# Mutating a nanobody against a YbjN domain-containing protein

The target is a YbjN domain-containing protein from Cytophagales, and the sequence used may represent just one domain of it.

Target sequence: MEVKNLKSYFEKVATDLEGNYTDFSDDTIIITLPVGDGRFHSVKGIIDEKKHGHMVVFTASVCRLHEYPNIDYKKLLEHNYDYGYAKITITDEDYLEVMAAIKYDLCTPEEMKFMIEEISHVADVLEKEITGQDNF

Starting nanobody (VHH): QVQLQESGGGLVQSGGSLRLSCAASRNLDDFFMMGWYRQAPGNQRELVASIFRGGGTNYVDSVKGRFTISRDIAENTVYLQMNSLNPEDTAVYYCKGDIVLRSGIADYWGKGTQVTVSS

Residues are numbered sequentially along each chain, without an antibody numbering scheme. All structures here are computed, and the effect of each mutation is judged from the modelled interface, not from measurement.

The starting design lies against a surface made mostly of strands. Its CDR3 runs from V100 to D107 across the site, hydrogen bonding through its backbone to the target's K44, T59, S61, R64, E93 and E97. Alongside it, the nanobody's F32 and M33 (CDR1) and F52 and R53 (CDR2) cover a patch formed by target residues N20, F24, I30 and T32, while framework residue L47 rests on the target's F40.

Each mutant is built on, and compared with, the working design, meaning the best one so far. Mutations always refer to the nanobody.

## 1. R102F

R102, in CDR3, forms a salt bridge with the target's D92 and hydrogen bonds through its backbone to K44 and E93. Putting phenylalanine here is predicted to weaken binding greatly. The mutant cannot be placed on the target with confidence, so it has no contacts to interpret. A plausible cause is that a bulky, uncharged ring suits this acidic loop poorly.

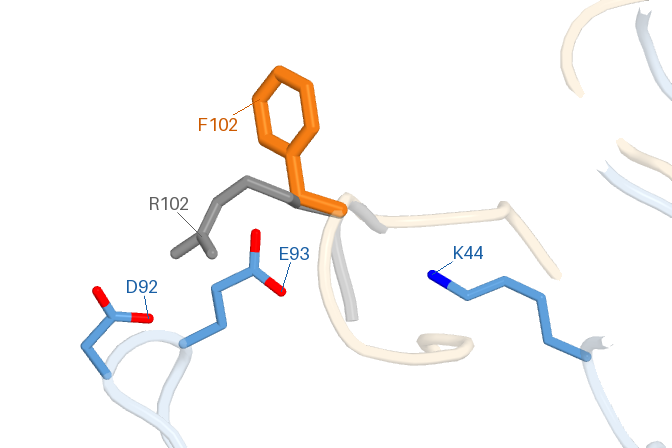
R102F near target residues K44, D92 and E93, with the old side chain in gray, the new one in orange and the target's residues in blue. These views use one predicted model apiece and draw its polar contacts as dashes; the text goes by what most predictions agree on, which may be fewer bonds.

## 2. S103R

The next CDR3 residue, S103, hydrogen bonds to the target's E97, and its backbone bonds to K44, T59 and E93. The change to arginine is expected to help. R103 forms a salt bridge with E97 and lies along T91 and E93, while the backbone of the nanobody's G104 switches partners from E97 to E93. The longer side chain probably gains by pairing charges and covering more surface. S103R enters the working design.

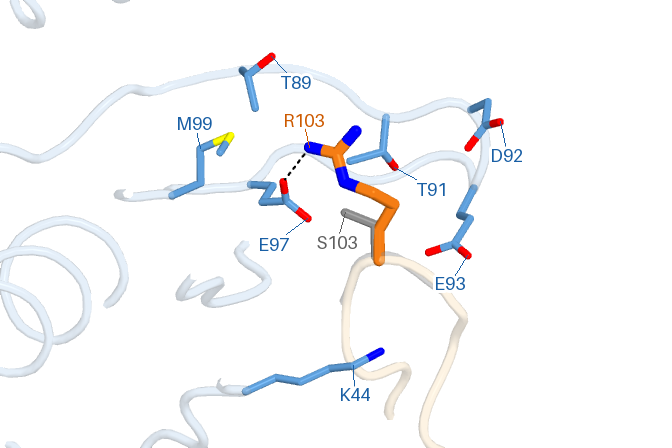
S103R with target residues including T91, D92, E93 and E97.

## 3. A106F

A106 sets its methyl group against the target's Y95. With phenylalanine at this CDR3 position, the predicted effect is strongly negative, and no reliable complex emerges. Although aromatic rings often stack well, there may be too little room here for another one.

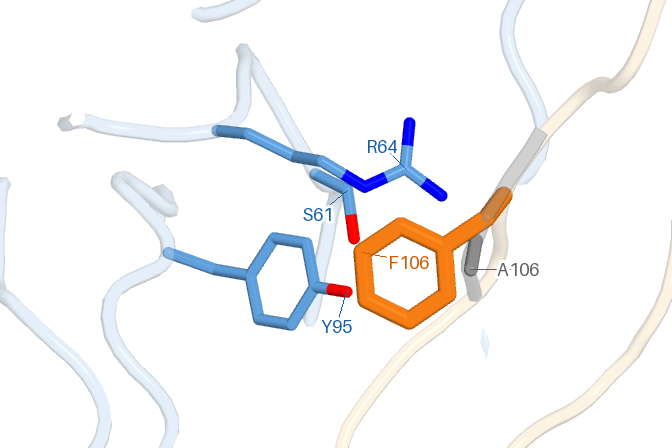
A106F beside target residues S61, R64 and Y95.

## 4. G104R

G104 sits in the middle of CDR3, its backbone bonded to the target's E93. Replacing it with arginine is computed to be highly unfavorable, leaving the nanobody's position uncertain. Glycine fits tight spaces and allows backbone angles that other residues resist. Either property could matter more here than a positive charge near the target's acids.

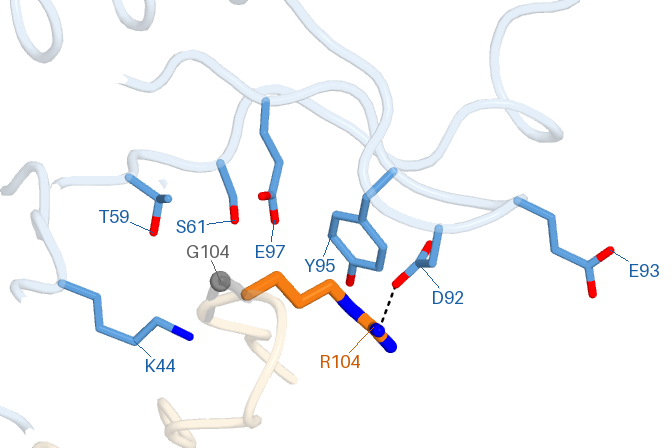
G104R among target residues including K44, T59, E93 and E97.

## 5. V100F

V100, in CDR3, nestles against the target's F24 and K44. Phenylalanine keeps the position hydrophobic but enlarges it, and is expected to hurt badly. The prediction settles on no dependable arrangement of the two proteins, perhaps because the ring overfills a space that valine fits.

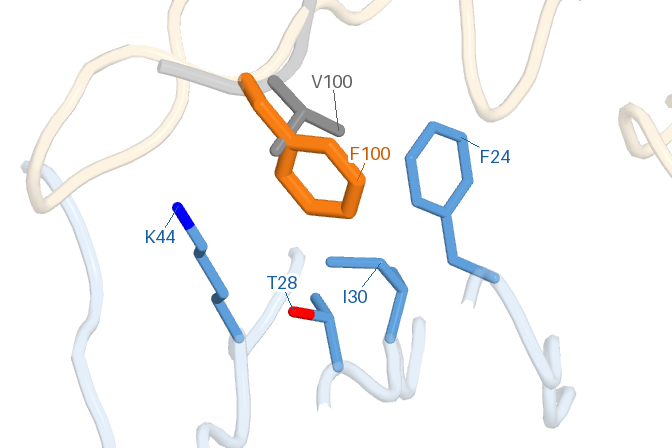
V100F with target residues F24, T28, I30 and K44.

## 6. Y108D

Y108, at the end of CDR3, only grazes the target's R64. Aspartate in its place is predicted to weaken binding. D108 finds no lasting partner on the target, and the neighboring D107 loses its salt bridge with R64. The tyrosine may help position this end of the loop, a role that an extra negative charge would not replace.

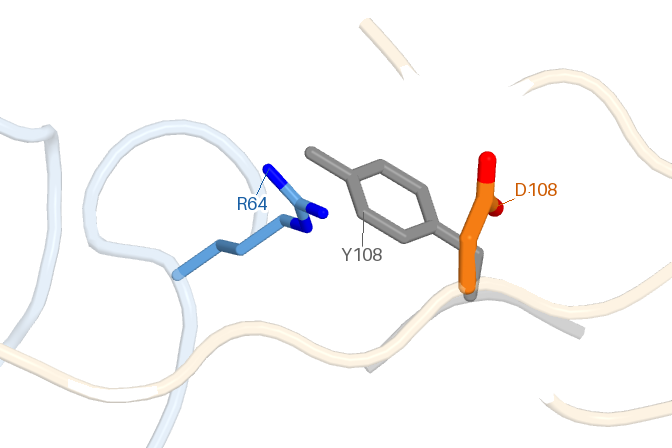
Y108D near the target's R64.

## 7. F32L

In CDR1, F32 leans on the target's hydrophobic F24 and I30. The predicted effect of leucine is negative. L32 touches T22 and I30 but no longer F24, and the nanobody's I105 loses contact with the target's K44. The smaller, nonaromatic side chain seems to fill this patch less well.

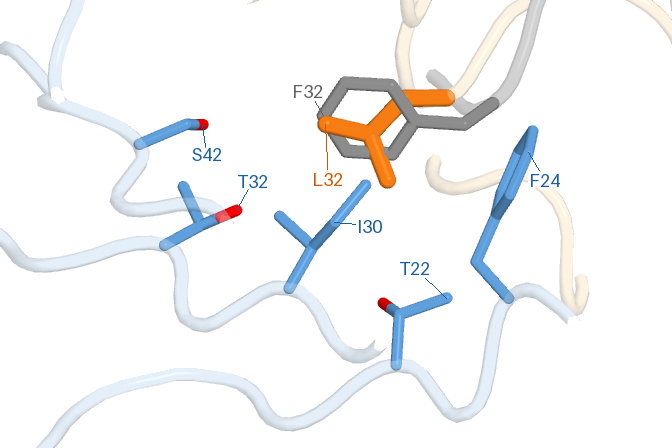
F32L with target residues T22, F24, I30, T32 and S42.

## 8. D107W

D107, in CDR3, holds the target's R64 through both a salt bridge and a backbone hydrogen bond. The switch to tryptophan is computed to be favorable. W107 keeps the backbone bond and spreads over the target's S61, V62, C63 and Y95. The salt bridge goes, as do R103's bond to the target's T59 and its side-chain contact with E93. Broad burial of the ring apparently outweighs these losses, which is reasonable because water competes with exposed ion pairs. The working design now carries S103R/D107W.

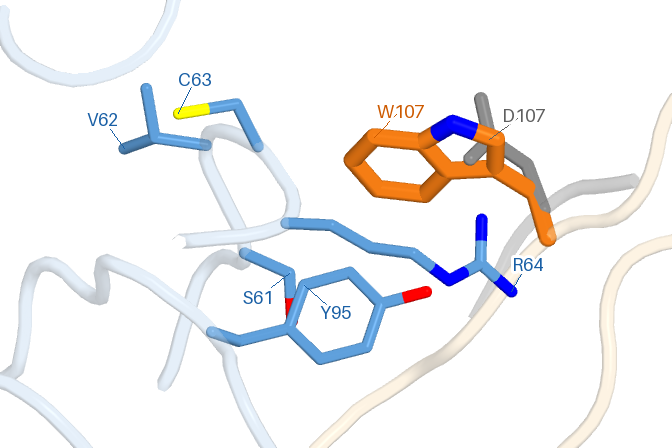
D107W with target residues S61, V62, C63, R64 and Y95.

## 9. A106E

A106 still touches the target's Y95, and the target's R64 is nearby. Glutamate here is expected to hurt severely, and the model offers no trustworthy placement of the mutant. Since an aromatic and an acidic replacement both fare so poorly, limited space is the simplest explanation.

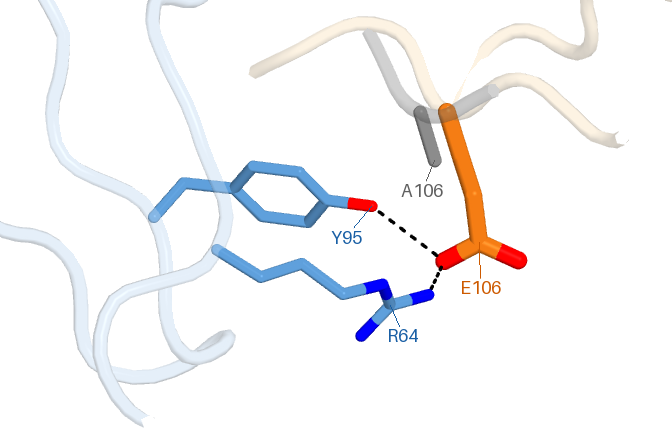
A106E near target residues R64 and Y95.

## 10. R103Y

R103 pairs with the target's E97, lies against T91 and bonds through its backbone to K44 and E93. Exchanging it for tyrosine is predicted to weaken binding. Y103 covers T91 and E93, and its backbone trades K44 for T59, but it cannot form the salt bridge. Arginine outperforming both serine and tyrosine suggests that its charge matters, beyond its size.

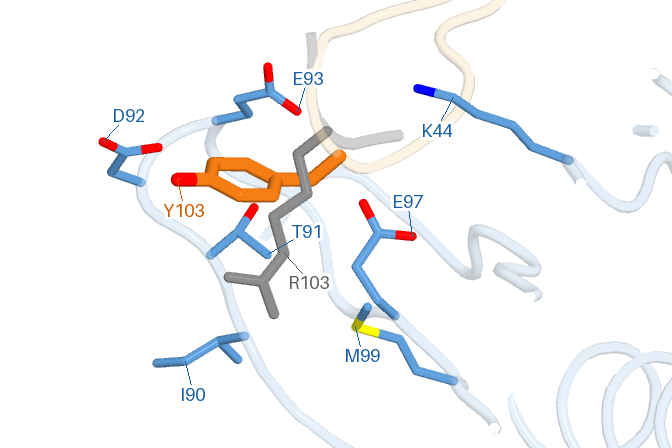
R103Y with target residues including T91, E93 and E97.

## 11. R102K/R103S

This mutant swaps R102 for lysine and returns position 103 to serine. The two arginines form salt bridges with the target's D92 and E97 respectively, and R102 also lies close to the target's like-charged K51. Together, the mutations are computed to be unfavorable.

K102 keeps the backbone bonds to K44 and E93 but makes no bridge to D92, while S103 offers E97 only a hydrogen bond. The loss of both ion pairs is a likely cause. Serine at 103 has already compared poorly with arginine, so the lysine's own share is unknown.

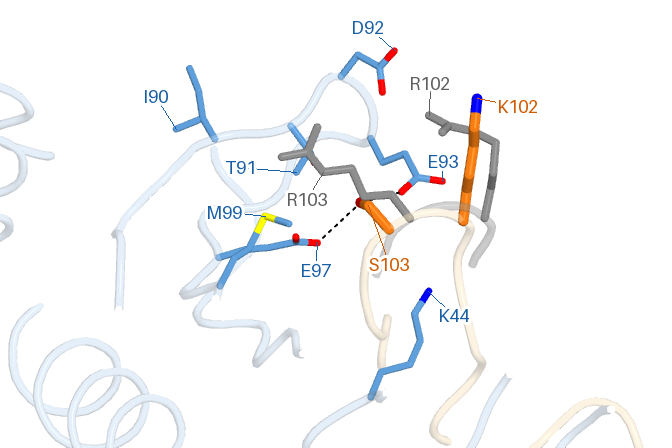
R102K/R103S with target residues including K44, D92, E93 and E97.

## 12. R102G

Glycine removes the R102 side chain altogether, and with it both the attraction to the target's D92 and any repulsion from K51. The predicted effect is negative. G102 retains only its backbone bond to K44. Its neighbors suffer too: L101 loses the target's K44 and Y95, and R103 loses its backbone bond to E93, although I105 gains contact with V43. No replacement tried at 102 shows the bridge to D92, which may help steady this whole stretch.

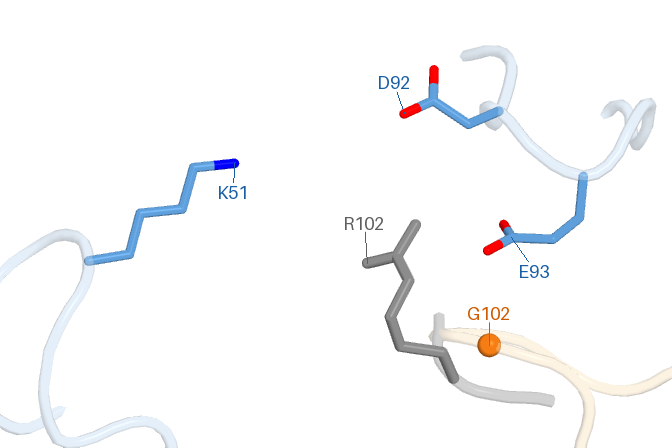
R102G near target residues K51, D92 and E93.

## 13. F32W

In the current working design, F32 contacts the target's F24, I30 and S42. Enlarging it to tryptophan is expected to hurt. W32 touches T22, F24 and I30, and the surrounding contacts rearrange. The nanobody's L47 and R103 gain backbone bonds to the target's G38 and T59, but M33 leaves T32, I105 leaves S42, and R53 loses a hydrogen bond to the backbone of F24. The larger ring may be nudging the nanobody out of its fit.

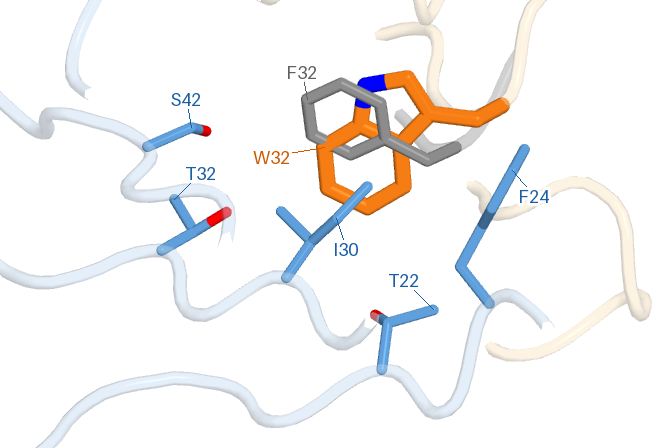
F32W with target residues T22, F24, I30, T32 and S42.

## 14. F32W/Y108R

Here tryptophan at 32, over the target's F24, I30 and S42, is combined with arginine in place of Y108, which now rests against the target's R64. The pair is predicted to weaken binding sharply.

W32 keeps the phenylalanine's partners. R108 hydrogen bonds to the target's Y95 but brings a positive charge close to R64, and the nanobody's R53, R103 and G104 each lose a hydrogen bond. The drop exceeds that of F32W alone, so Y108R probably adds a cost, plausibly through repulsion.

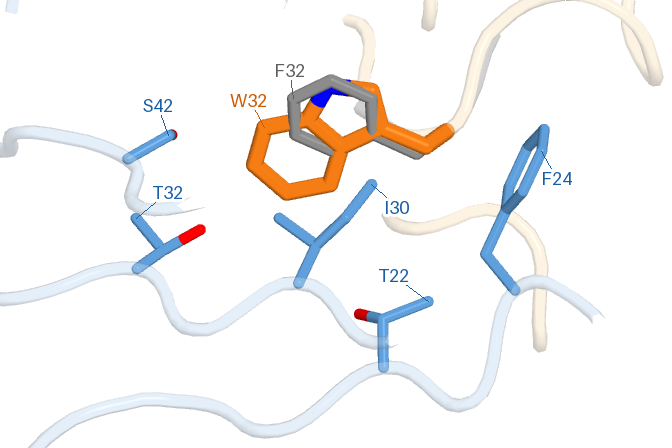
The F32W mutation with target residues T22, F24, I30, T32 and S42.

## 15. F32L

Leucine again replaces F32 over the target's F24, I30 and S42, this time with W107 present. It is computed to be very unfavorable. L32 touches only T22 and I30, R53 loses its bond to the target's F24 backbone, and R103's backbone shifts from K44 to T59. The contacts do not clearly explain why the penalty is larger this time. With both a smaller and a larger residue faring worse, phenylalanine appears well matched to the space.

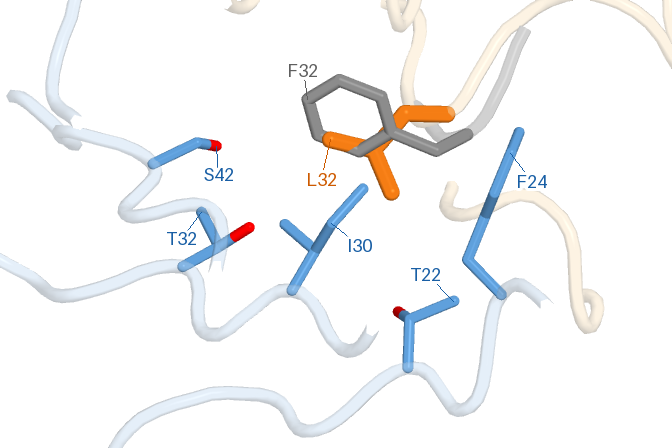
F32L alongside target residues T22, F24, I30, T32 and S42.

## 16. F52Y/I105L

F52, in CDR2, lies over the target's N20 and T32. I105, in CDR3, sits against I30, S42 and K44, with its backbone bonded to S61. Adding a hydroxyl to the first and moving a branch in the second is predicted to strengthen binding.

Y52 and L105 keep exactly the same partners, so the contacts do not explain the gain. A subtly better fit is possible, but neither mutation is tested alone and neither can take the credit. Both join the working design.

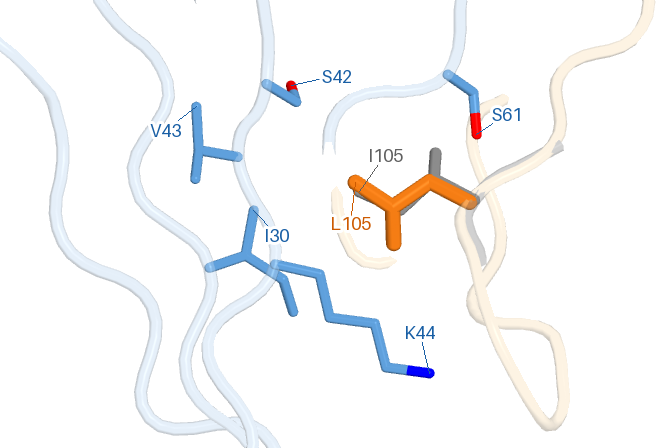
The I105L mutation with target residues I30, S42, V43, K44 and S61.

## 17. Y52I

Y52 covers the target's N20 and T32 with its ring. For isoleucine, the predicted effect is negative. I52 merely brushes Y21 and T22, and the nanobody's L105 loses contact with the target's I30. Both phenylalanine and tyrosine span this patch, suggesting that it calls for the reach and flat face of a ring.

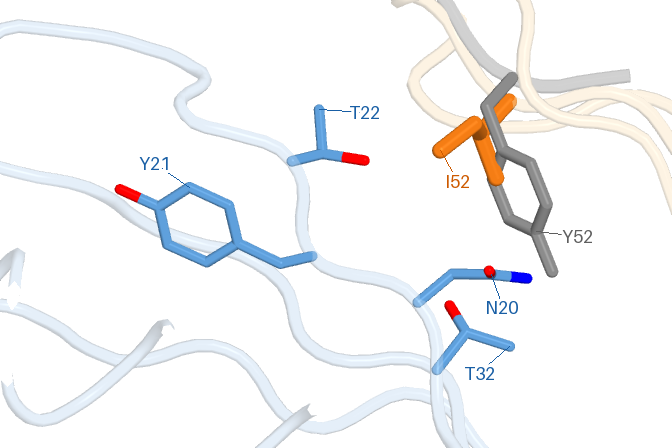
Y52I with target residues N20, Y21, T22 and T32.

## The resulting design

The best design overall is mutant 16, which carries F52Y/S103R/I105L/D107W. It is predicted to bind far better than the starting nanobody, and its interface is modelled with confidence.

Final sequence: QVQLQESGGGLVQSGGSLRLSCAASRNLDDFFMMGWYRQAPGNQRELVASIYRGGGTNYVDSVKGRFTISRDIAENTVYLQMNSLNPEDTAVYYCKGDIVLRRGLAWYWGKGTQVTVSS

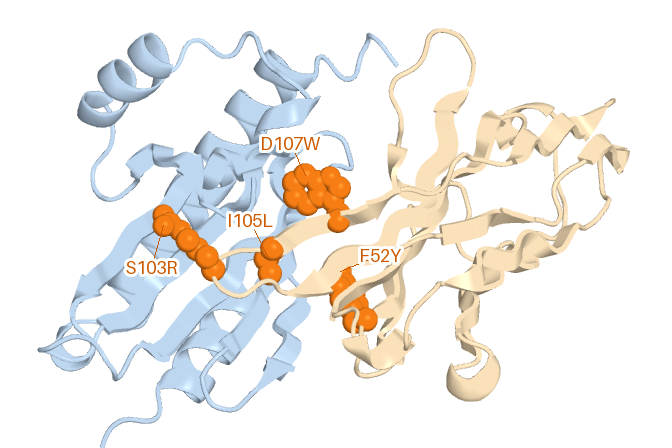
The whole final complex, with the target in pale blue, the nanobody in pale orange and the side chains that differ from the start as orange spheres.

## What this target wants from a binder

The predictions favor a CDR3 whose backbone hydrogen bonds to the target's K44, S61, R64 and E93. Arginines at nanobody positions 102 and 103 pair with the target's D92 and E97, and tryptophan at 107 covers the target's S61 to C63 and Y95, outperforming an aspartate that pairs with R64. Outside CDR3, the models prefer phenylalanine at 32, against the target's F24 and I30, and an aromatic ring at 52, over N20 and T32. Tyrosine at 52 and leucine at 105 are favored as a pair.

The predictions argue against enlarging the nanobody's V100, G104 or A106, giving up either arginine, resizing F32, or replacing Y108 with a charged residue. A nearby opposite charge on the target is not reason enough for a mutation: the side chain also needs room and must leave the loop's fit intact.